Target, the PH domain of human oxysterol-binding protein-related protein 9: ASIMEGPLSKWTNVMKGWQYRWFVLDYNAGLLSYYTSKDKMMRGSRRGCVRLRGAVIGIDDEDDSTFTITVDQKTFHFQARDADEREKWIHALEETIL

Starting nanobody (VHH), numbered sequentially along the chain: QVQLQESGGGLVQAGGSLRLSCAASGTSLINYVAGWYRQAPGKERELVASITPGGSTDYADSVKGRFTISRDNAKNTVYLQMNSLKPEDTAVYYCAVARAEYEDNPRGKKYWGQGTQVTVSS

Backbone model:
Amino acid sequence: ASIMEGPLSKWTNVMKGWQYRWFVLDYNAGLLSYYTSKDKMMRGSRRGCVRLRGAVIGIDDEDDSTFTITVDQKTFHFQARDADEREKWIHALEETIL
Amino acid sequence: QVQLQESGGGLVQAGGSLRLSCAASGTSLINYVAGWYRQAPGKERELVASITPGGSTDYADSVKGRFTISRDNAKNTVYLQMNSLKPEDTAVYYCAVARAEYEDNPRGKKYWGQGTQVTVSS
Repeated sequence: ASIMEGPLSKWTNVMKGWQYRWFVLDYNAGLLSYYTSKDKMMRGSRRGCVRLRGAVIGIDDEDDSTFTITVDQKTFHFQARDADEREKWIHALEETIL
Repeated sequence: QVQLQESGGGLVQAGGSLRLSCAASGTSLINYVAGWYRQAPGKERELVASITPGGSTDYADSVKGRFTISRDNAKNTVYLQMNSLKPEDTAVYYCAVARAEYEDNPRGKKYWGQGTQVTVSS
């Protein structure tokens, strides 16, 4: 299949902070969808999505677990469990954007 | 630097009401997002309510319909009106503020008060 999925935290706002989400990357559709849990994903109850056309991936030299996606001057912030998981997500996202 | 002072906590019977106040000094809160958090013993701190400079509010599901956050910019104060209190509302309540321009930035600074105890007896 042409998807990647797994947990990441997404920054929502300064008051709520990082919130766990289950992410599904569809390589063919160029679509990153997210759900409040894996159970919600299995039931098709999607929380939101990001279309990756024209997206730019960003990283912070001082924090090897976080990355960003910027689309249409909007920046989304993500946090992986560790640096290895971040690299897996970045690699998959860059392949999809190309 | 922003300093926050909470007040209005105390002991109240179930079904009762309390009004918490969070007075700020050191800066005007007019361009700040403000929120109330609570932390019960052995539990993590959770957001209870928040309010933007424009007055837009958000609430935890557990307090919707019972708690109301408000602000008075002339008094540089944020309030939490707590009605229909339950024993499970027992916690230390903390006020927090952050500049609105940093709301979407994980590196934005948030300022905290020292907390006020709310105890709801049955």

The target's site comprised Trp11, Trp18, Thr75 and His77 on strands, and Asn13, Val14, Met15, Lys16, Asp60 and Glu62 in loops. At the start, the binder's Val33, Tyr37, Leu47 and Ser50 surrounded Met15, Tyr37 also hydrogen-bonded to its backbone, and binder Asp58 formed a salt bridge with Lys16. CDR3 covered the rest.

All structures and binding effects here were computed, and none was tested experimentally. Each step modified the best design so far, called the template, and was compared with it.

## Step 1: A34V and K110T

Here A34V and K110T were examined, and predicted binding was greatly diminished. In CDR3, Lys110 had rested against the target's Val14 and hydrogen-bonded to its backbone, while Ala34 in CDR1 only grazed Met15. The variant could not be placed reliably. Threonine may have been too short to replace lysine, though the bulkier Val34 could also have contributed.

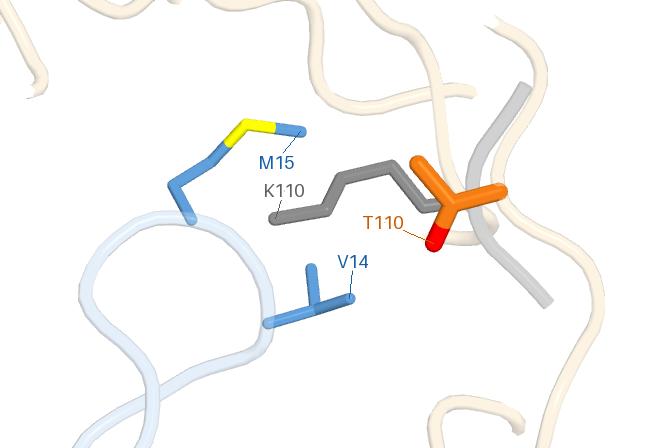
K110T near target Val14 and Met15, overlaid on the earlier pose, with the old side chain gray, the new one orange and target residues blue. Only one of the repeated predictions is pictured each time, with dashes for its possible hydrogen bonds; only those that persist from model to model count as bonds in the text.

## Step 2: P106L

With P106L included, the binder was predicted to underperform the template. Pro106 in CDR3 had nestled against the target's Trp11, Trp18 and His77, and the leucine variant had no dependable pose. Proline offers aromatic rings a compact surface and also restrains the backbone, so keeping hydrophobicity alone was apparently not enough.

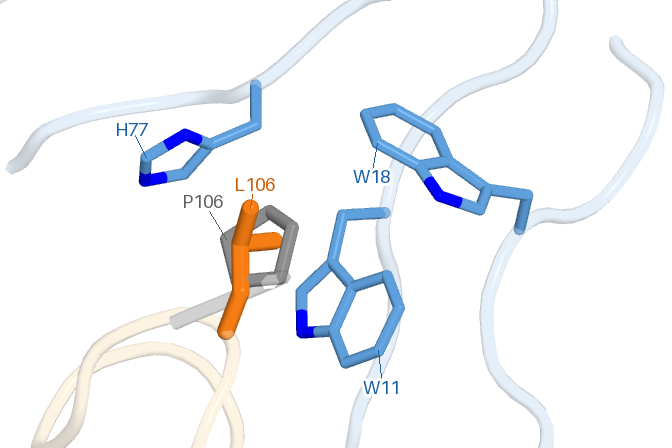
P106L beside target Trp11, Trp18 and His77.

## Step 3: D58I and P106M

According to the modeling, D58I with P106M appeared to compromise binding severely. Isoleucine removed the CDR2 charge that had paired with the target's Lys16, and methionine put a long, flexible chain at the aromatic patch. No trustworthy complex emerged, and either substitution could have been responsible.

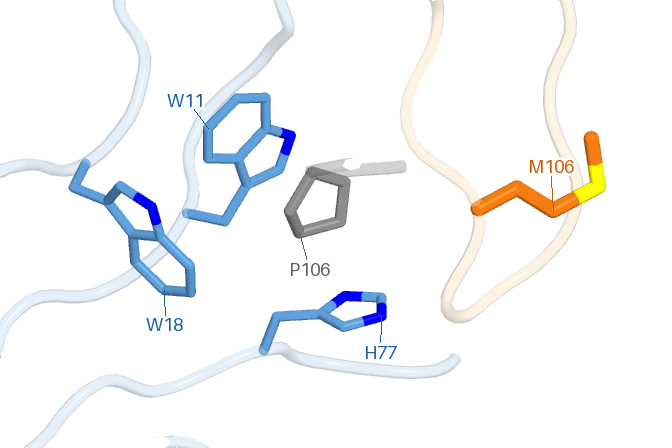
P106M overlaid on the earlier pose, with target Trp11, Trp18 and His77.

## Step 4: G35E and P106V

The predicted outcome for G35E with P106V, relative to the template, was a large loss. Gly35 in CDR1 had lain at the edge of the target's Met15, where a glutamate might bring unwelcome bulk and charge. Valine, although close to proline in size, lacks its ring. The pose was uncertain, and the two effects could not be separated.

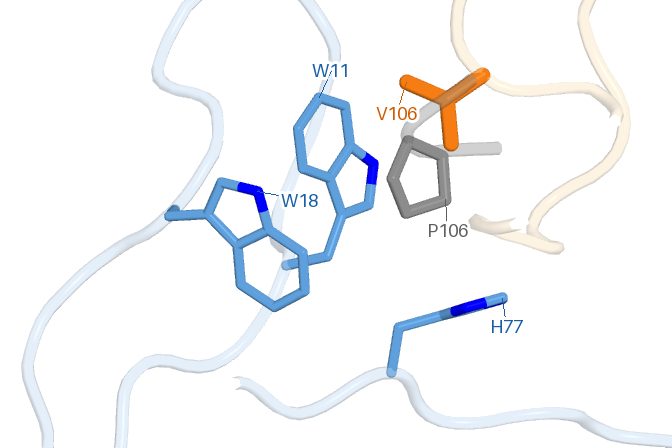
P106V against target Trp11, Trp18 and His77.

## Step 5: Y102L and D104N

Y102L with D104N appeared to improve predicted binding. In CDR3, Tyr102 had only brushed the target's Val14, and Leu102 made no lasting contact. Asp104 had been loosely near Trp11, Thr12 and His77, whereas Asn104 hydrogen-bonded to His77 through its own backbone. The neutral amide may have let the loop settle closer, although neither substitution was tested alone. Both entered the template.

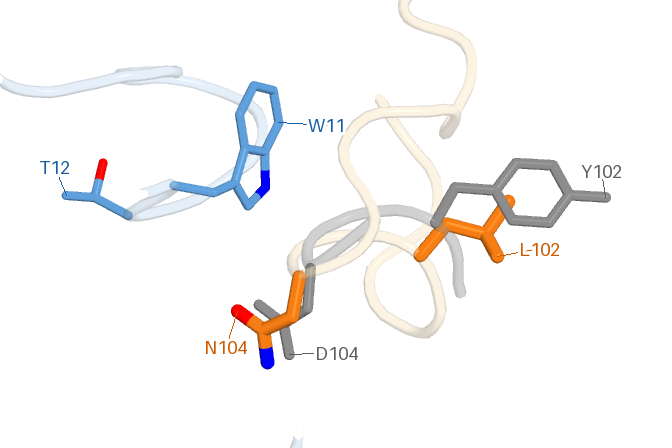
D104N and Y102L, with target Trp11 and Thr12.

## Step 6: A98D and G108N

On this prediction, A98D with G108N would make binding much weaker. Both positions lay in CDR3 by the target's Val14, with Ala98 against it and Gly108 just within reach. The model found no convincing placement for the variant. A carboxylate beside valine could be costly, as could losing glycine's backbone freedom.

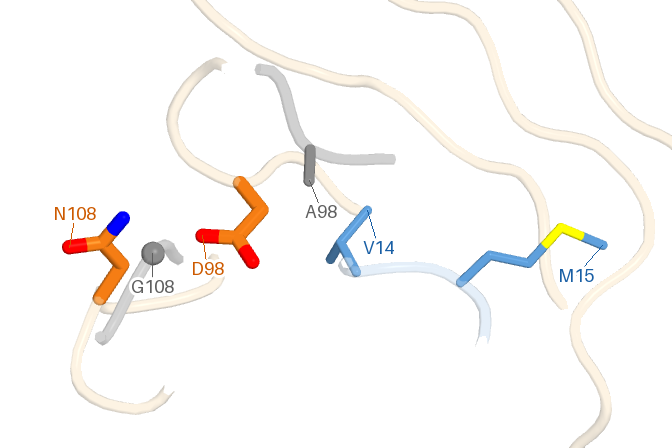
A98D and G108N near target Val14 and Met15.

## Step 7: E103D and R107K

The next pair was E103D and R107K in CDR3, and predicted binding was enhanced. Asp103 kept glutamate's main-chain hydrogen bonds to the target's Trp11 and Val14, and its contact with Asn13. It traded packing against Val14 for a side-chain hydrogen bond to that residue's backbone, which the shorter acid may have been better placed to make.

Arg107 had formed salt bridges with the target's Asp60 and Glu62 in the template, and lysine kept only the Asp60 pairing. Binder Asn104 also gained a hydrogen bond to the backbone of Thr75. The credit could not be divided, and both substitutions were carried forward.

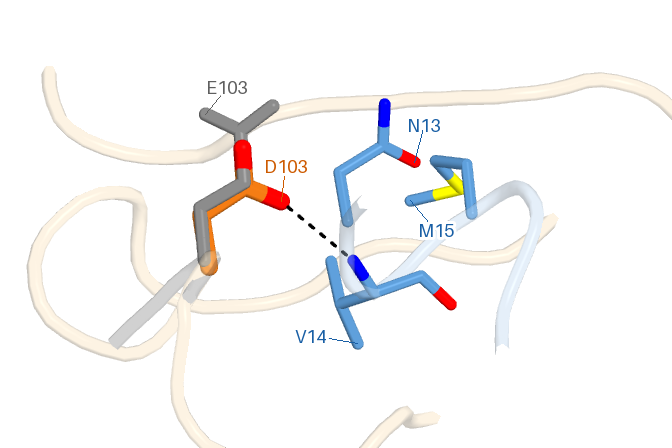
E103D alongside target Asn13, Val14 and Met15.

## Step 8: G35D and N104L

Carrying G35D and N104L, the binder was expected to fall far behind the template. Leucine has no amide to reproduce the bond from Asn104 to the target's Thr75 backbone, and aspartate again put an acid near Met15. Either could explain the result, but without a credible pose the new contacts were unknown.

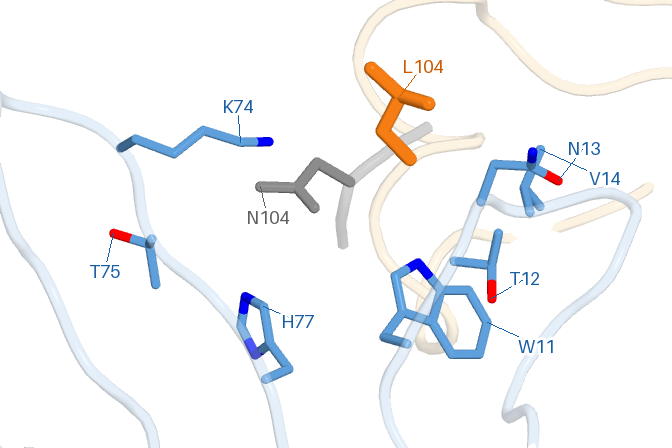
N104L overlaid on the earlier pose, with target residues including Trp11, Thr75 and His77.

## Step 9: A34M and K107N

In the calculation, A34M with K107N appeared to compromise binding. Met34 stayed as marginal to the target's Met15 as alanine had been. Asn107 lost the salt bridge with Asp60 and found no stable partner, while binder Lys110 lost the contact it had by then made with Met15. The missing charge was a plausible cause, though not an isolated one.

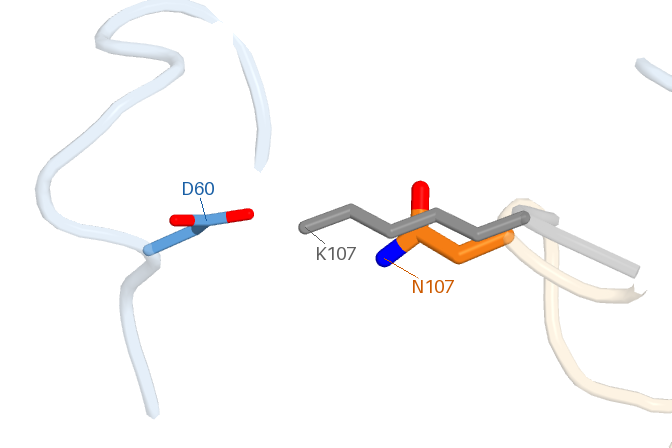
K107N with target Asp60.

## Step 10: N105G and K107M

For N105G with K107M, the computed outcome was a large loss against the template. Methionine roughly matches lysine's shape but cannot form its salt bridge with the target's Asp60. Asn105 had only skimmed Trp11, yet glycine there might have loosened CDR3. The variant's position on the target was unresolved.

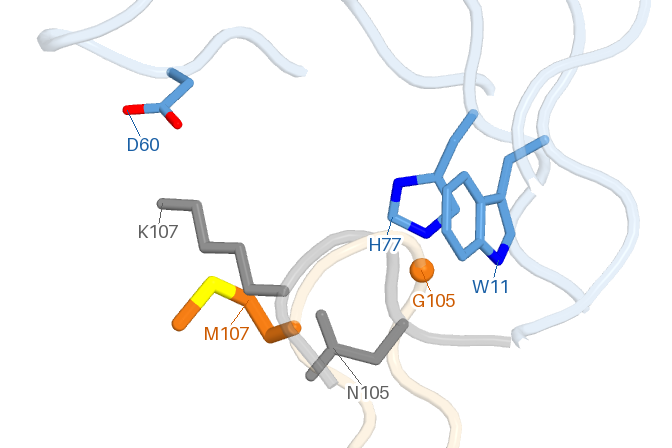
N105G and K107M, with target Trp11, Asp60 and His77.

## Step 11: D103A

D103A appeared to impair predicted binding. Ala103 preserved the main-chain bonds to the target's Trp11 and Val14 and leaned on Val14, but it lost the Asn13 contact and the side-chain bond to the Val14 backbone. This single substitution suggested that aspartate's polar grip was worth more than a little nonpolar contact.

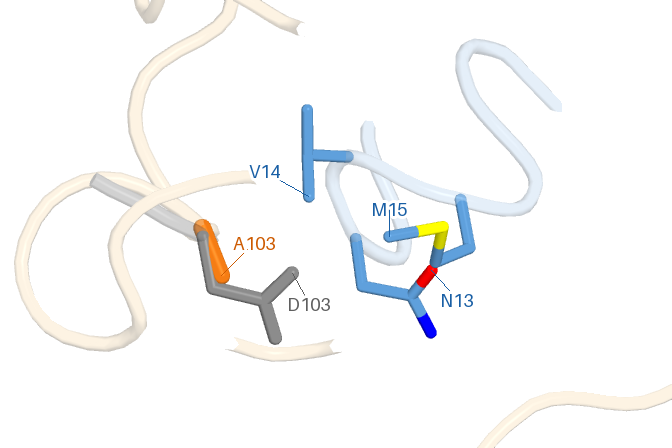
D103A beside target Asn13, Val14 and Met15.

## Step 12: S50V and K107I

By this estimate, S50V with K107I would make binding far weaker. Ser50 in CDR2 had lined the space around the target's Met15, which a branched valine might crowd, and isoleucine removed the charge facing Asp60. No reliable pose was obtained, so the step said little about valine on its own.

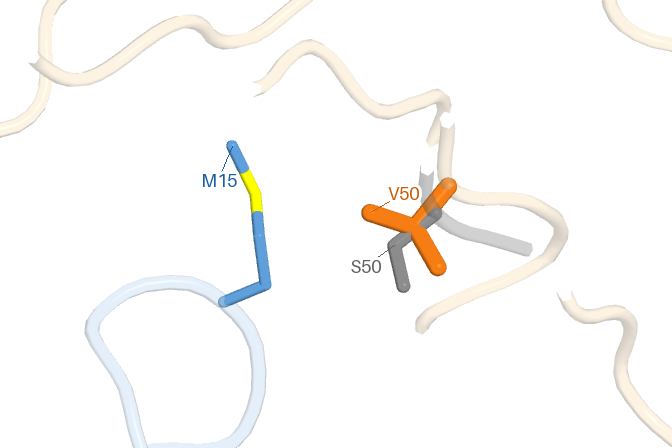
S50V next to target Met15.

## Step 13: K107Y

K107Y was examined alone, and modeled binding was diminished. Tyrosine still reached the target's Asp60, but with a hydrogen bond in place of the salt bridge. Together with the other neutral replacements, this suggested that the acidic patch favored a positive charge over a simple donor.

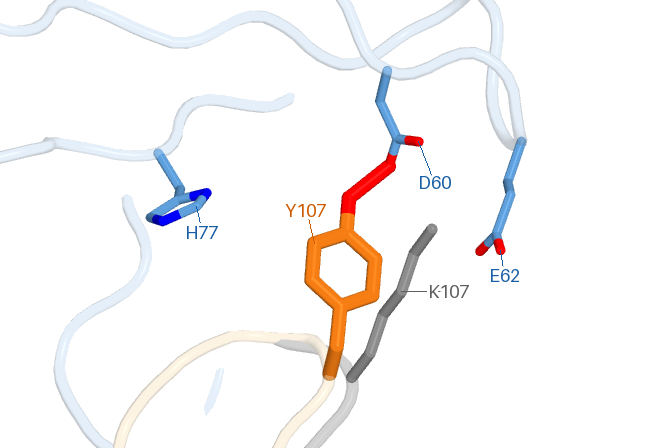
K107Y with target Asp60, Glu62 and His77.

## Step 14: A96G and A98S

With A96G and A98S in CDR3, the binder was predicted to trail the template. Gly96 remained at the fringe of the target's Met15 and Ser98 still touched Val14, but binder Lys110 lost its contact with Met15. A looser loop base or a hydroxyl beside valine might have mattered, though the contacts changed too little to say.

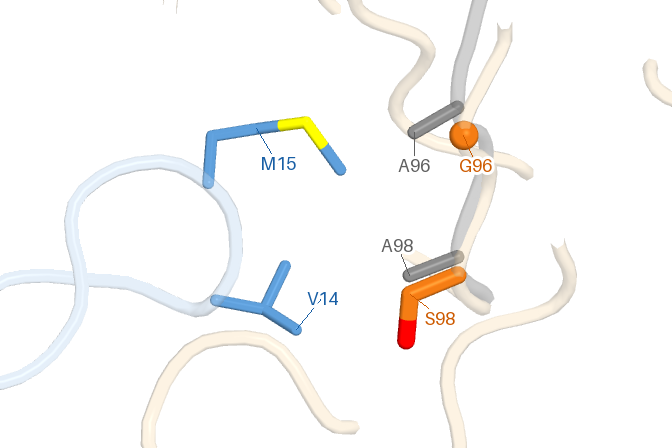
A98S and A96G near target Val14 and Met15.

## Step 15: D103A and N104T

The modeling indicated that D103A with N104T compromised binding. Ala103 kept its main-chain bonds and touched the target's Asn13 and Val14, but again lacked the side-chain bond. Thr104 lost asparagine's bonds to Thr75 and His77. Elsewhere, binder Asp58 gained packing against Lys16 and Ala96 against Met15, while Ala98 slipped off Val14. Since D103A had already scored as a loss alone, threonine's share was unclear.

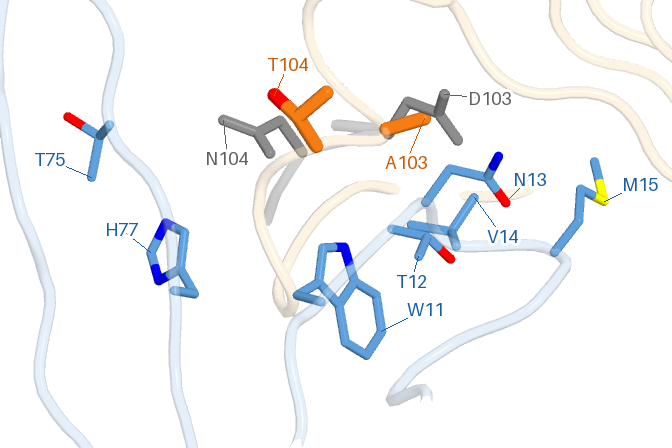
D103A and N104T, with target residues including Asn13, Val14, Thr75 and His77.

## Step 16: N105D

The predicted outcome for N105D, compared with the template, was a gain. Aspartate touched the target's Trp11 as lightly as asparagine had, so the contacts did not explain it. An effect on CDR3 shape or overall charge was possible. Asp105 joined the template.

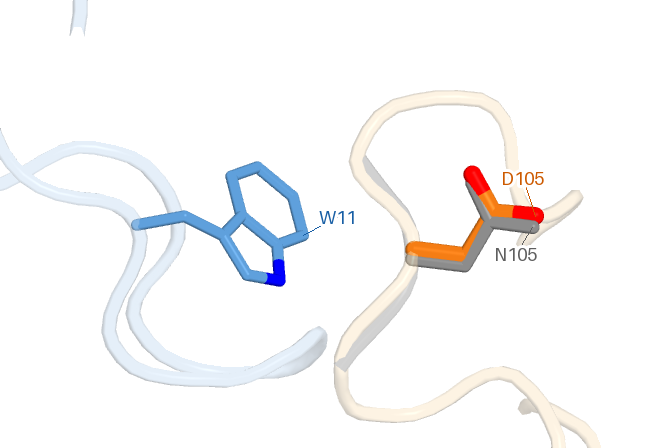
N105D near target Trp11.

## Step 17: A98V and D103T

A98V with D103T appeared to impair computed binding heavily. Val98 still met the target's Val14. Thr103 retained the main-chain bonds but lost the Asn13 contact and the side-chain bond to the Val14 backbone. Binder Lys110 shifted from Met15 to Val14, and Ser50 also lost touch with Met15. Added bulk at position 98 may have displaced the target loop, compounding the loss of aspartate.

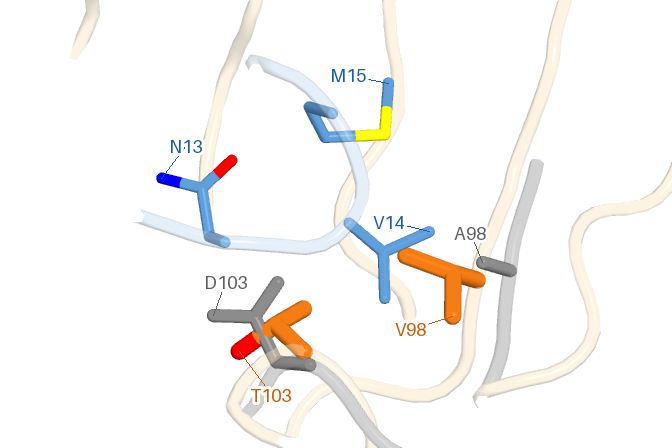
A98V and D103T, with target Asn13, Val14 and Met15.

## Step 18: D105P and K110S

On this prediction, D105P with K110S would make binding much weaker. Serine was probably too short to span the target's Met15 and the Val14 backbone as Lys110 had. Proline at position 105, on the margin of Trp11, could also have distorted the loop just before Pro106. The model could not settle on a pose.

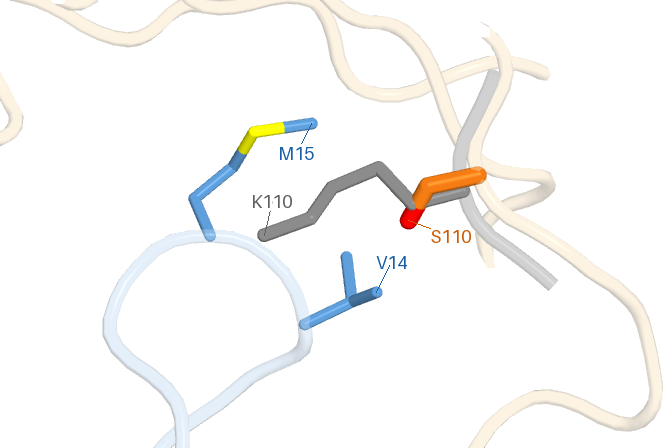
K110S overlaid on the earlier pose, with target Val14 and Met15.

## Step 19: I30S

Here I30S was examined, and predicted binding was essentially unaffected. Neither isoleucine nor serine at this CDR1 position made a persistent contact with the target, which fitted the neutral result. The template kept Ile30.

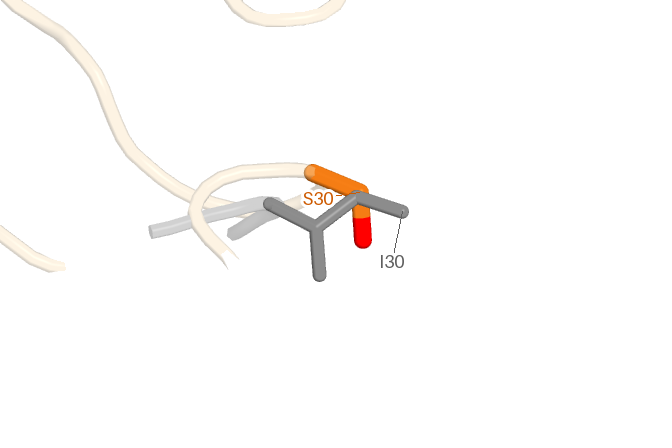
I30S, with no target residue close enough to be drawn.

## The final design

The best design came from step 16 and carried Y102L, E103D, D104N, N105D and R107K, all in CDR3. It was predicted to bind far better than the starting nanobody, with moderate confidence in the modeled interface.

Final sequence: QVQLQESGGGLVQAGGSLRLSCAASGTSLINYVAGWYRQAPGKERELVASITPGGSTDYADSVKGRFTISRDNAKNTVYLQMNSLKPEDTAVYYCAVARAELDNDPKGKKYWGQGTQVTVSS

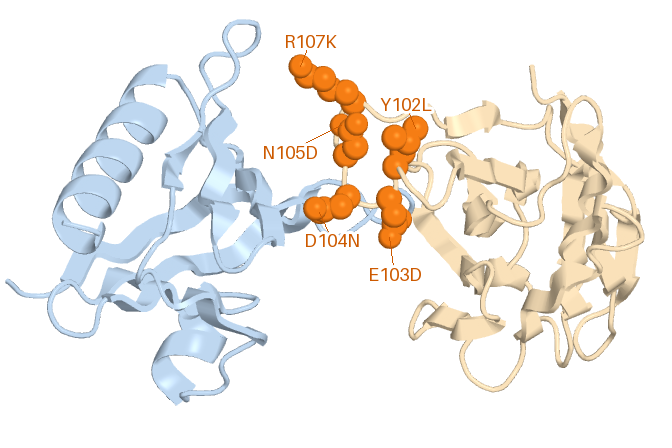
The whole final complex, with the target pale blue, the binder pale orange and side chains that differ from the start as orange spheres.

## What this target wants

The predictions favored enclosing the target's Met15 with binder Val33, Tyr37, Leu47 and Ser50, with Asp58 opposite Lys16. Around Val14, they favored a small nonpolar Ala98, plus Asp103 and the long Lys110 to hydrogen-bond to its backbone. Asn104 supplied bonds to Thr75 and His77, Pro106 suited the aromatic patch of Trp11, Trp18 and His77, and position 107 needed a positive charge facing Asp60. Aspartate was preferred to asparagine at 105, for reasons the contacts did not reveal.

The clearest things to avoid, because they were tested singly, were leucine at 106, alanine at 103 and tyrosine at 107. Acids at 35 or 98, larger residues at 34 or 50 and short side chains at 110 also accompanied predicted losses, but only in paired substitutions, so those warnings were less certain.